# Supplementary Note: Mutational Analysis of a Helical Minibinder Against a Nudix Hydrolase Domain

The site studied here poses a mixed chemical problem. Greasy side chains lie beside both acidic and basic ones, and exposed strand and loop backbone offers further hydrogen-bonding groups. A binder must cover the nonpolar surface without burying unpaired charge. The target was a Nudix hydrolase domain-containing protein from Pseudomonadota; enzymes of this family typically cleave nucleoside diphosphates linked to another group. All structures and binding outcomes described here were computed, not measured, and await experimental testing.

Target sequence: MAERDDGARCDADWIRRRFLTDPEIDPVREDDAQHVGLRPAAVLVPLVARLGDVTVLLTRRTDHLHHHPGQISFPGGRVEETDVSSVMTALRETEEEIGLPPDKVELLGELPEYVTGTGFRITPVVGLVHPPFELKLDTFEVAEAFEVPLSYFLDPANHQRHSREYQGRMRQYYAMPYAGHFIWGATAGMLVSLYRYLVHK

Starting binder, 86 residues: MKKRKRKYFEETPEEREERKKQRREVLFNKFIKRVEALFEQYLELFEEHKNSEDSEEIIEQVARRFIKGFKLLVEKYIYMLKNGKF

Modelled complex:
């Protein structure tokens, strides 16, 4: 067995085993999530197997987009007619948005669907990403791609609960600020799901 | 020979078919290796739990997870076959 000195391989094996054991977790829900008329979407949750650490690869949307300008998100998008599964959606959108070659992605499994207050049912598809690789960002849609140590998200002290008034209602959401990036909303919720999945006993 | 991008440097039909054939073989071999790796992980989990008090339920759970993992491998394989470029 590889040692923690070879870190990424040991961490990757542990992650693989968690997805094989299928732990039951409580889904993360938004307070005002819709229950009908949902549009299907999928994202890739990319766990990069760096030497000495596993990181989560995230994107920031460009500021000129109509929806969610500047928001931190996983690569992904709406299910299209030609997608026969959420896996195809996740891989296609990731390749389009950041140029990540699909042959670098080892699929592990799915987290529970995340239902947004904006009418999407998001299937988070988790994959290990194996360096070396080069990204090619679609700079019209993606302002940057960056990596956060998985250990940051696996520390529940970093899972902040925030409240704010929106459209006359108090809405609670998760936030996980890191190095000037404000990770919140659906992205943070799916990261809490990942945490629950990986550390659940 | 110095590589230049010109109209006549295009791949012949025979070269394209050989490249596609080689790509399909590479994809199949990668798929098989990942199926083998997944199967080994399943066997390891099965061995850990075969003598547990709830072994029948655990065996079913592990087998269902293998089936889910195998489905993911097949879906990726199909995706790669259909989208043969980057």
């Amino acid at each position: 067995m590889a040692e923690r000195d070879d870190g990424a391989r040991c961490d990757a094996d542990w992650i693989r085993r968690r997805f094989l054991t299928d732990p039951e977790i409580d889904p993360v829900r938004e307070d005002d999530a819709q229950h009908v008329g949902l549009r299907p979407a999928a994202v890739l949750v990319p766990l990069v197997a760096r030497l000495g650490d596993v990181t989560v690869l995230l994107t920031r949307r460009t500021d000129h987009l109509h929806h969610h300008p500047g928001q931190i998100s996983f690569p992904g998008g709406r299910v299209e007619e030609t997608d026969v599964s959420s896996v195809m959606t996740a891989l296609r959108e990731t390749e389009e948005e950041i140029g990540l070659p699909p042959d670098k992605v080892e699929l592990l499994g799915e987290l529970p669907e995340y239902v947004t207050g904006t009418g999407f049912r998001i299937t988070p598809v988790v994959g290990l990403v194996h360096p070396p690789f080069e990204l090619k960002l679609d700079t019209f849609e993606v302002a940057e791609a960056f990596e956060v140590p998985l250990s940051y998200f696996l520390d529940p002290a970093n899972h902040q609960r925030h409240s704010r008034e929106y459209q006359g209602r108090m809405r609670q959401y998760y936030a996980m600020p890191y190095a000037g990036h404000f990770i919140w909303g659906a992205t943070a919720g799916m990261l809490v799901s990942l945490y629950r999945y990986l550390v659940h006993k | 020979m110095k590589k230049r991008k010109r109209k006549y440097f295009e791949e012949t039909p025979e070269e394209r078919e050989e490249r596609k054939k080689q790509r399909r073989e590479v994809l199949f071999n990668k798929f098989i290796k990942r199926v083998e790796a997944l199967f080994e992980q399943y066997l390891e989990l099965f061995e850990e739990h075969k003598n547990s008090e709830d072994s029948e339920e655990i065996i079913e759970q592990v087998a269902r997870r293998f089936i889910k993992g195998f489905k993911l491998l097949v879906e990726k394989y199909i995706y790669m076959l259909k989208n043969g470029k980057f």

In the starting model, binder helices 2 and 3 formed the interface. Helix 2 faced target residues R17 to T21, with K30 and R34 reaching D103 and E106. Helix 3 ran from F19 and D22 past L107 and G109 to M88, L91 and P102. Each mutant below was compared with the best design so far, called the reference.

## L45->I/L72->F/I78->R

In the reference, L45 on helix 2 packed against target L20 and T21. On helix 3, L72 covered L107 and G109, and I78 touched M88.

With L45->I/L72->F/I78->R, binding was predicted to come out weaker than for the reference, which was retained. The mutant's modelled placement was too uncertain to assign new contacts. The charge of R78 beside nonpolar M88 may have contributed.

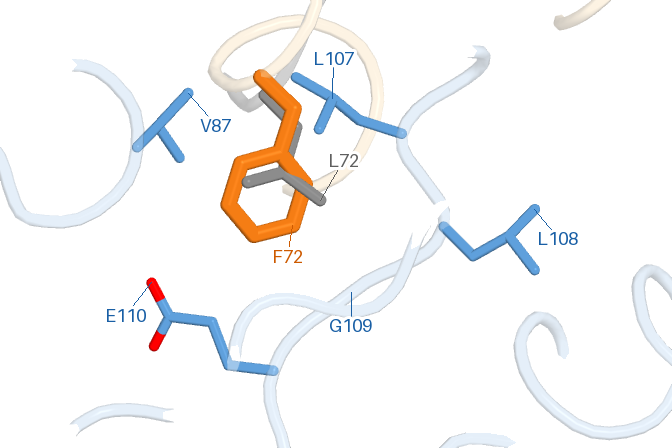
Close-up of L72->F near target V87, L107, L108, G109 and E110, with the old side chain in gray, the new one in orange and target residues in blue. The close-ups each come from a single predicted structure, whose polar contacts are dashed; the description keeps to bonds found in a majority of the models.

## Y79->H/F86->W

Y79 on helix 3 packed on M88, L91, R92 and P102 and hydrogen-bonded to E95. F86, in the C-terminal loop, made only marginal contact with P102.

Once Y79->H/F86->W was introduced, the binder became, by prediction, a far weaker one, and the reference stayed in place. No trustworthy contacts could be read from the model. Histidine is smaller and more polar than tyrosine, so it may have covered the nonpolar patch less well.

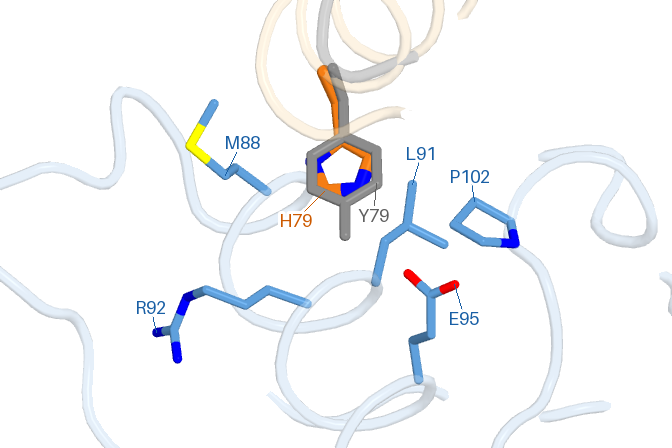
Close-up of Y79->H near target M88, L91, R92, E95 and P102.

## R65->K/L72->M

R65 on helix 3 hydrogen-bonded to the backbone of F19 and packed on L20 and D22. L72 still lay against L107 and G109.

When R65->K/L72->M was assessed, the mutant was predicted to outperform the reference, and it became the new reference. K65 packed on L20 and T21 and hydrogen-bonded to Y197, while M72 kept its neighbors and added V87. E75 gained a hydrogen bond to S85, but E48 lost its salt bridge with R17. The added nonpolar contact of M72 may have helped, though the two mutations were not separated.

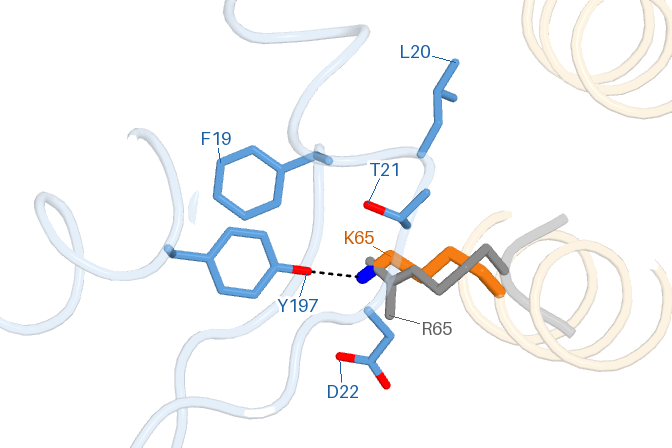
Close-up of R65->K near target F19, L20, T21, D22 and Y197.

## K65->E/M72->F/Y79->W

Here K65 contacted L20, T21 and Y197; M72 covered V87, L107 and G109; and Y79 held its M88, L91, R92, P102 and E95 contacts.

The K65->E/M72->F/Y79->W mutant was predicted to show far weaker binding than the reference, which was kept. Its pose was not dependable enough to define replacement contacts. One plausible cause is that E65 placed a negative charge near target D22.

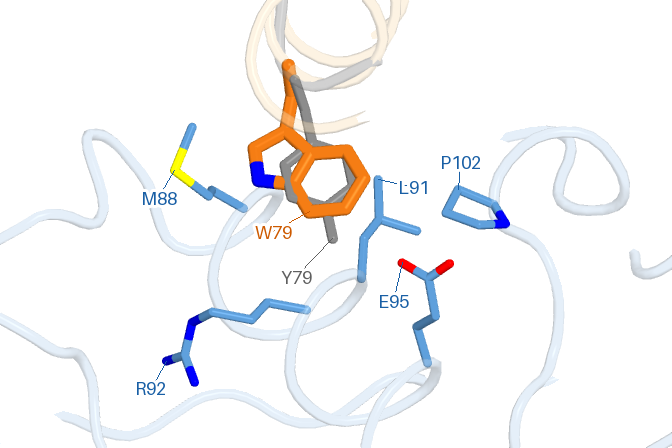
Close-up of Y79->W, laid onto the earlier design's pose, near target M88, L91, R92, E95 and P102.

## K76->I/M80->K/K85->N

K76 on helix 3 packed on L91 and L107 and hydrogen-bonded to the backbone of P102 and V105. M80, nearer the helix end, packed on P102 and D103. K85, in the terminal loop, had no steady target contact.

With K76->I/M80->K/K85->N, binding was predicted to come out far weaker than for the reference, which was not replaced. The model left the new contacts unresolved. Isoleucine cannot make the side-chain hydrogen bonds that K76 made, which may explain part of the loss.

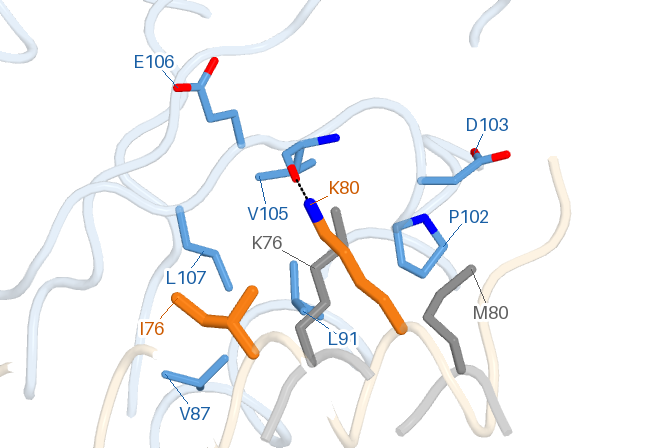
Close-up of K76->I and M80->K near target V87, L91, P102, D103, V105, E106 and L107.

## E75->M/K76->Q

E75 on helix 3 hydrogen-bonded to S85 and packed on S85 and V87. Its neighbor K76 contacted L91, L107 and the backbone of P102 and V105.

Once E75->M/K76->Q was introduced, the binder became, by prediction, a tighter one, and the mutant was carried forward. M75 packed on V84, S85 and V87, and Q76 preserved every contact of K76. R34 gained a hydrogen bond to the backbone of D103 and E48 regained its salt bridge with R17, while K65 lost Y197. Methionine's nonpolar side chain probably suited the valines, but the share due to each mutation is unknown.

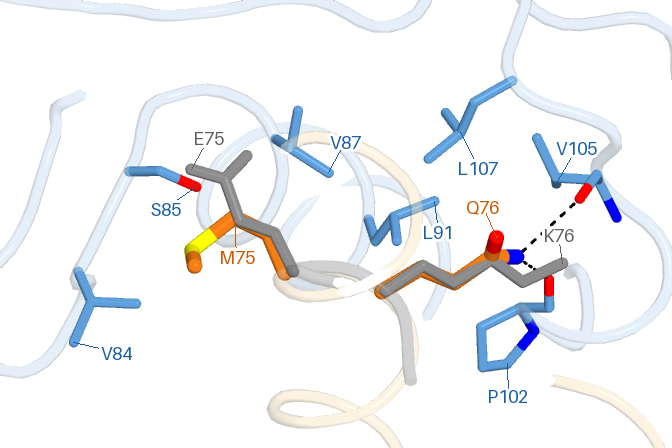
Close-up of K76->Q and E75->M near target V84, S85, V87, L91, P102, V105 and L107.

## K65->N/M72->I

K65 now hydrogen-bonded to the backbone of T21 and packed on T21 and D22. M72 packed on V87, L107 and G109.

When K65->N/M72->I was assessed, the mutant was predicted to fall far short of the reference, which remained unchanged. No reliable contacts emerged for either new side chain. Asparagine is shorter than lysine and uncharged, so it was probably a poorer partner for the area around D22.

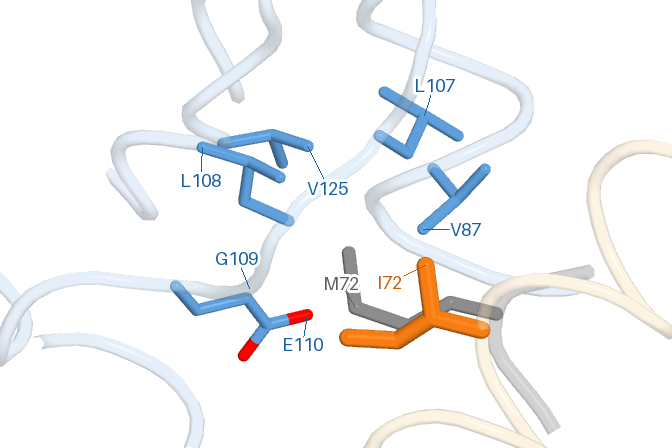
Close-up of M72->I near target V87, L107, L108, G109, E110 and V125.

## E40->D/Y42->H/G69->Q

On helix 2, E40 had no steady target contact and Y42 packed on L20. G69, on helix 3, also lacked a steady contact.

The E40->D/Y42->H/G69->Q mutant was predicted to show stronger binding than the reference, and it took over that role. D40 remained without contact and H42 stayed on L20, while Q69 hydrogen-bonded to the backbone of F19 and L108. L45 again packed on L20, and K65 again reached Y197. The new polar side chain at position 69 is a likely contributor, though not an isolated one.

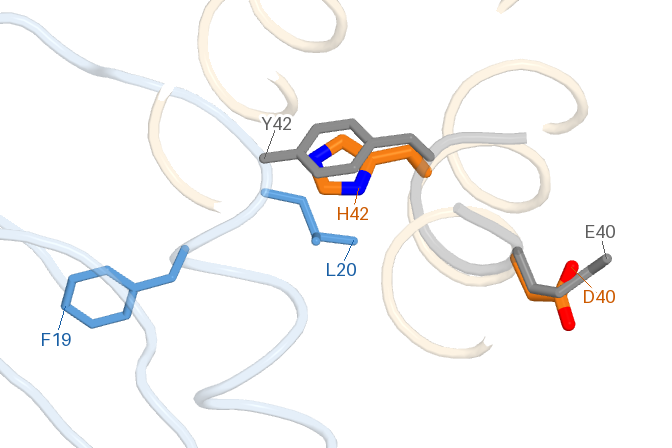
Close-up of Y42->H and E40->D near target F19 and L20.

## H42->K/Y79->L

H42 packed on L20. Y79 packed on M88, L91, R92 and P102 and hydrogen-bonded to E95.

With H42->K/Y79->L, binding was predicted to come out about equal to that of the reference, which was retained. K42 kept L20 and added a hydrogen bond to its backbone. L79 kept M88, L91 and P102 but lost R92 and E95. Elsewhere, Q61 gained a hydrogen bond to the backbone of D22, and N83 gained one to E95. Leucine's nonpolar character may have preserved enough of the contact, with the new hydrogen bonds offsetting what was lost.

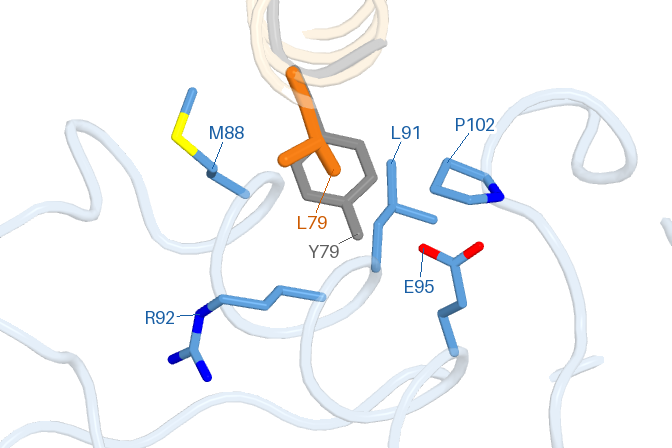
Close-up of Y79->L near target M88, L91, R92, E95 and P102.

## Y8->W/L45->G/K65->R

Y8 on helix 1 had no steady target contact, and L45 packed on L20. K65 packed on F19, L20, T21 and D22 and hydrogen-bonded to Y197 and to the backbone of F19 and T21.

Once Y8->W/L45->G/K65->R was introduced, the binder became, by prediction, a weaker one, so the reference stood. W8 and G45 made no steady contact. R65 gained a salt bridge with D22 but lost T21. The E48 salt bridge with R17 and the Q69 hydrogen bond to the F19 backbone also disappeared. Glycine has no side chain with which to cover L20, a probable part of the cost.

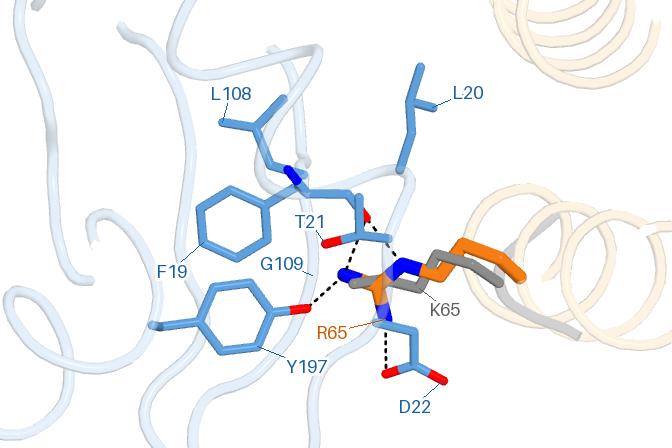
Close-up of K65->R near target F19, L20, T21, D22, L108, G109 and Y197.

## E44->Q/Q69->R

E44 on helix 2 formed a salt bridge with R17. Q69 hydrogen-bonded to the backbone of F19 and L108.

When E44->Q/Q69->R was assessed, the mutant was predicted to underperform the reference, which was kept. Q44 had no steady contact. R69 hydrogen-bonded to the backbone of L107 and L108 and packed on L108, but no longer reached F19. R64 gained a salt bridge with D22, while K65 lost its hydrogen bond to the T21 backbone. Neutral Q44 could not replace the charge pairing with R17, which may have mattered.

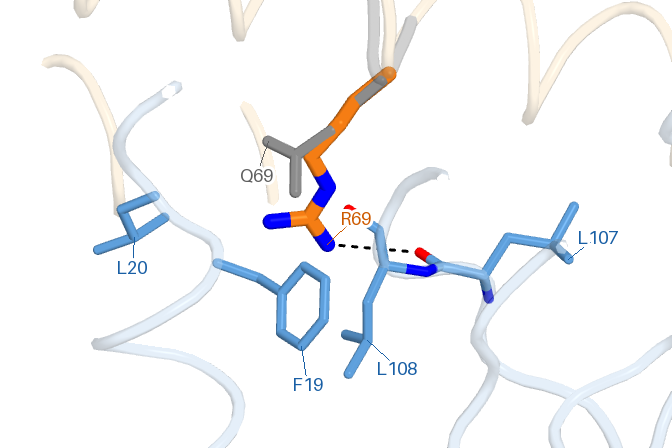
Close-up of Q69->R near target F19, L20, L107 and L108.

## E44->I/K65->L

E44 paired with R17, and K65 held its broad set of contacts with F19, L20, T21, D22 and Y197.

The E44->I/K65->L mutant was predicted to show weaker binding than the reference, which was not displaced. I44 made no steady contact, and L65 retained only L20 and D22. Q69 also lost its hydrogen bond to the F19 backbone. Both replacements removed charged side chains that had polar partners, a likely reason for the decline.

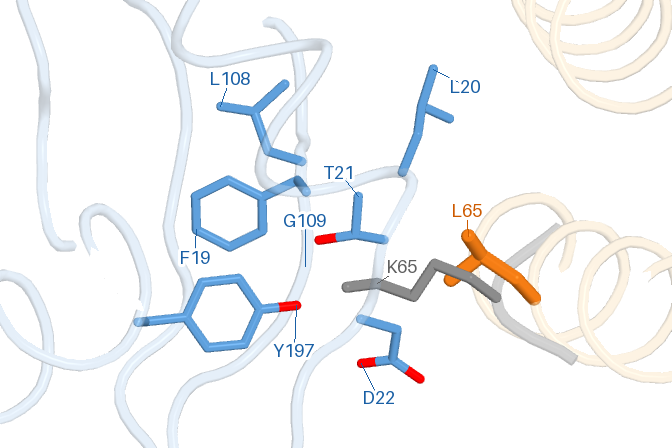
Close-up of K65->L near target F19, L20, T21, D22, L108, G109 and Y197.

## L45->S/Q76->R

L45 packed on L20. Q76 packed on L91 and L107 and hydrogen-bonded to the backbone of P102 and V105.

With L45->S/Q76->R, binding was predicted to come out far weaker than for the reference, which remained in use. The model was too unsure to show what the new side chains touched. Serine is small and polar, and so probably a poor cover for L20; the effect of R76 alone cannot be judged.

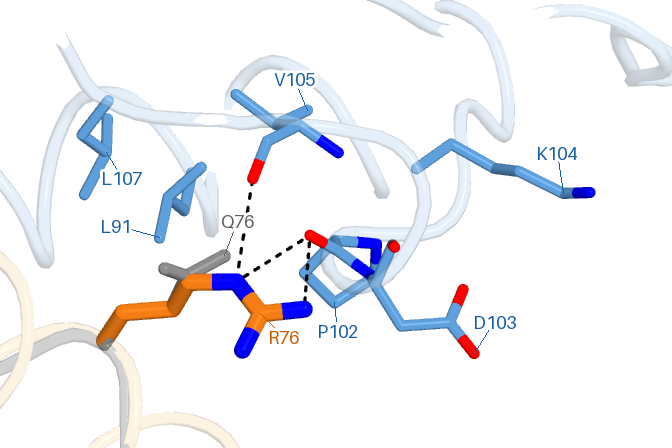
Close-up of Q76->R near target L91, P102, D103, K104, V105 and L107.

## Y79->L/M80->R

Y79 held M88, L91, R92, P102 and E95, while M80 packed on P102 and D103.

Once Y79->L/M80->R was introduced, the binder became, by prediction, a far weaker one, and the reference was unchanged. New contacts could not be assigned. Because L79 had been tolerated alongside H42->K, suspicion falls on M80->R, which replaced a nonpolar side chain with a charged one, but this is not proof.

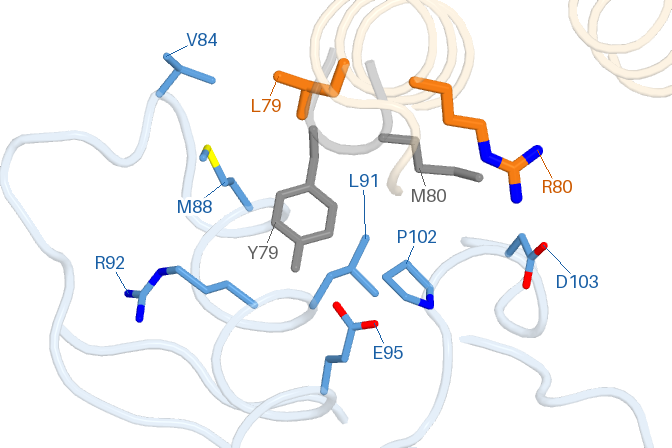
Close-up of Y79->L and M80->R near target V84, M88, L91, R92, E95, P102 and D103.

## R34->K/L45->I/Q69->Y

R34 on helix 2 hydrogen-bonded to the backbone of D103, L45 packed on L20, and Q69 hydrogen-bonded to the backbone of F19 and L108.

When R34->K/L45->I/Q69->Y was assessed, the mutant was predicted to fall far behind the reference, which was retained. Its interface could not be modelled with confidence. Tyrosine is bulkier than glutamine and lacks its amide, so it may have fitted poorly at position 69.

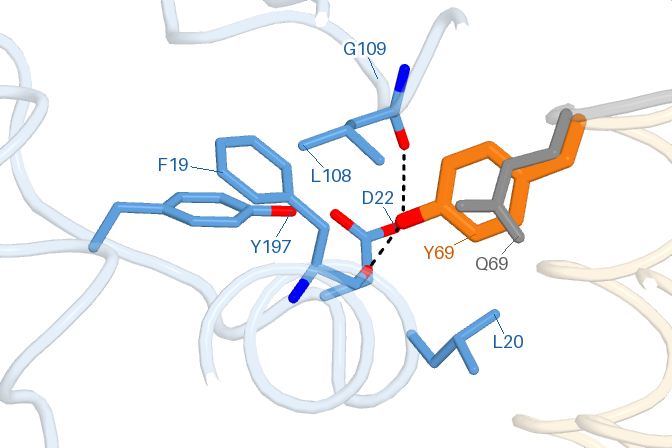
Close-up of Q69->Y near target F19, L20, D22, L108, G109 and Y197.

## K65->W/Y79->Q

K65 contacted F19, L20, T21, D22 and Y197, and Y79 covered M88, L91, R92 and P102 while bonding to E95.

The K65->W/Y79->Q mutant was predicted to show far weaker binding than the reference, which was kept. No secure contacts were available for W65 or Q79. Tryptophan lacks lysine's positive charge, and glutamine is a more polar cover for M88 and L91; either change could have contributed.

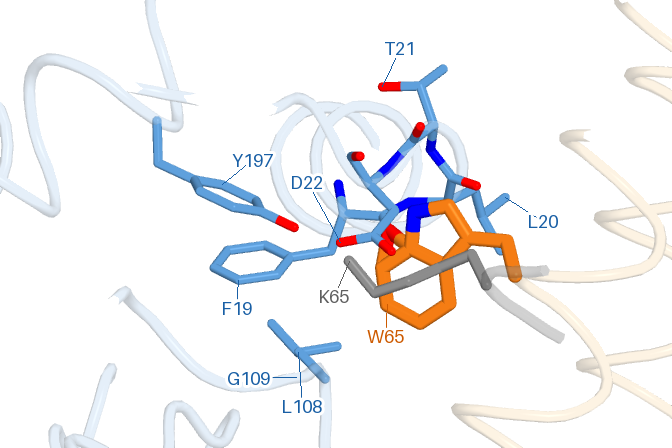
Close-up of K65->W near target F19, L20, T21, D22, L108, G109 and Y197.

## V62->I/M75->D/K82->N

All three positions lie on helix 3. V62 only grazed L20 and T21, M75 packed on S85 and V87, and K82 had no steady target contact.

With V62->I/M75->D/K82->N, binding was predicted to come out stronger than for the reference, and the mutant replaced it. I62 still only grazed L20 and T21, and N82 remained without contact. D75 hydrogen-bonded to S85 and packed on V87. That polar contact may have helped, but the contacts do not settle which mutation mattered.

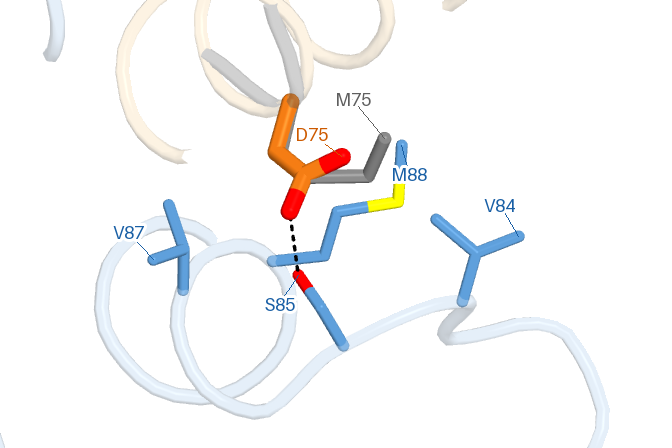
Close-up of M75->D near target V84, S85, V87 and M88.

## Final design

The V62->I/M75->D/K82->N mutant was the best design overall, and its predicted binding was far stronger than that of the starting binder.

Final binder: MKKRKRKYFEETPEEREERKKQRREVLFNKFIKRVEALFDQHLELFEEHKNSEDSEEIIEQIARKFIKQFKMLVDQYIYMLNNGKF

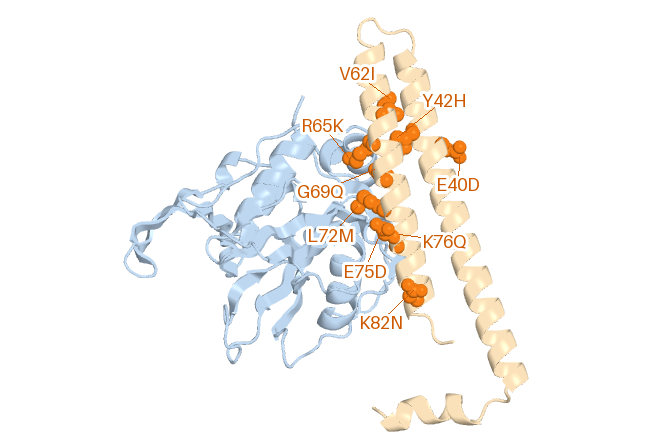
The whole final complex, with the target in pale blue, the binder in pale orange and the side chains that differ from the start as orange spheres.

## What this target wants from a binder

The predictions favor a helix 3 that combines polar anchors with nonpolar cover. At position 65, lysine was preferred: glutamate, asparagine, leucine, tryptophan and a return to arginine all appeared in weaker mutants, though always with other mutations. Glutamine at 69 and 76 is favored for reaching target backbone. Arginine at either position, tyrosine at 69 and isoleucine at 76 accompanied losses.

Methionine is favored at 72, against V87, L107 and G109; phenylalanine and isoleucine fared worse in combination. Position 79 should cover M88, L91 and P102. Tyrosine also reaches E95, and leucine was tolerated once, whereas histidine, tryptophan and glutamine coincided with large losses. Nonpolar M80 is favored over lysine or arginine. Position 75 is more permissive: methionine and aspartate each appeared in an improved design.

On helix 2, the predictions favor leucine at 45 to cover L20, and an acidic residue at 44 near R17. Histidine at 42 also suits L20, with lysine a possible alternative. K30 and K68, which pair with D103 and D22 in the final model, were never varied, so their importance is inferred from contacts alone. Above all, the predictions advise against placing a charged side chain at 80, and probably at 78. They also caution against removing polar groups that already have partners, though less firmly, since E75->M did so in an improved mutant.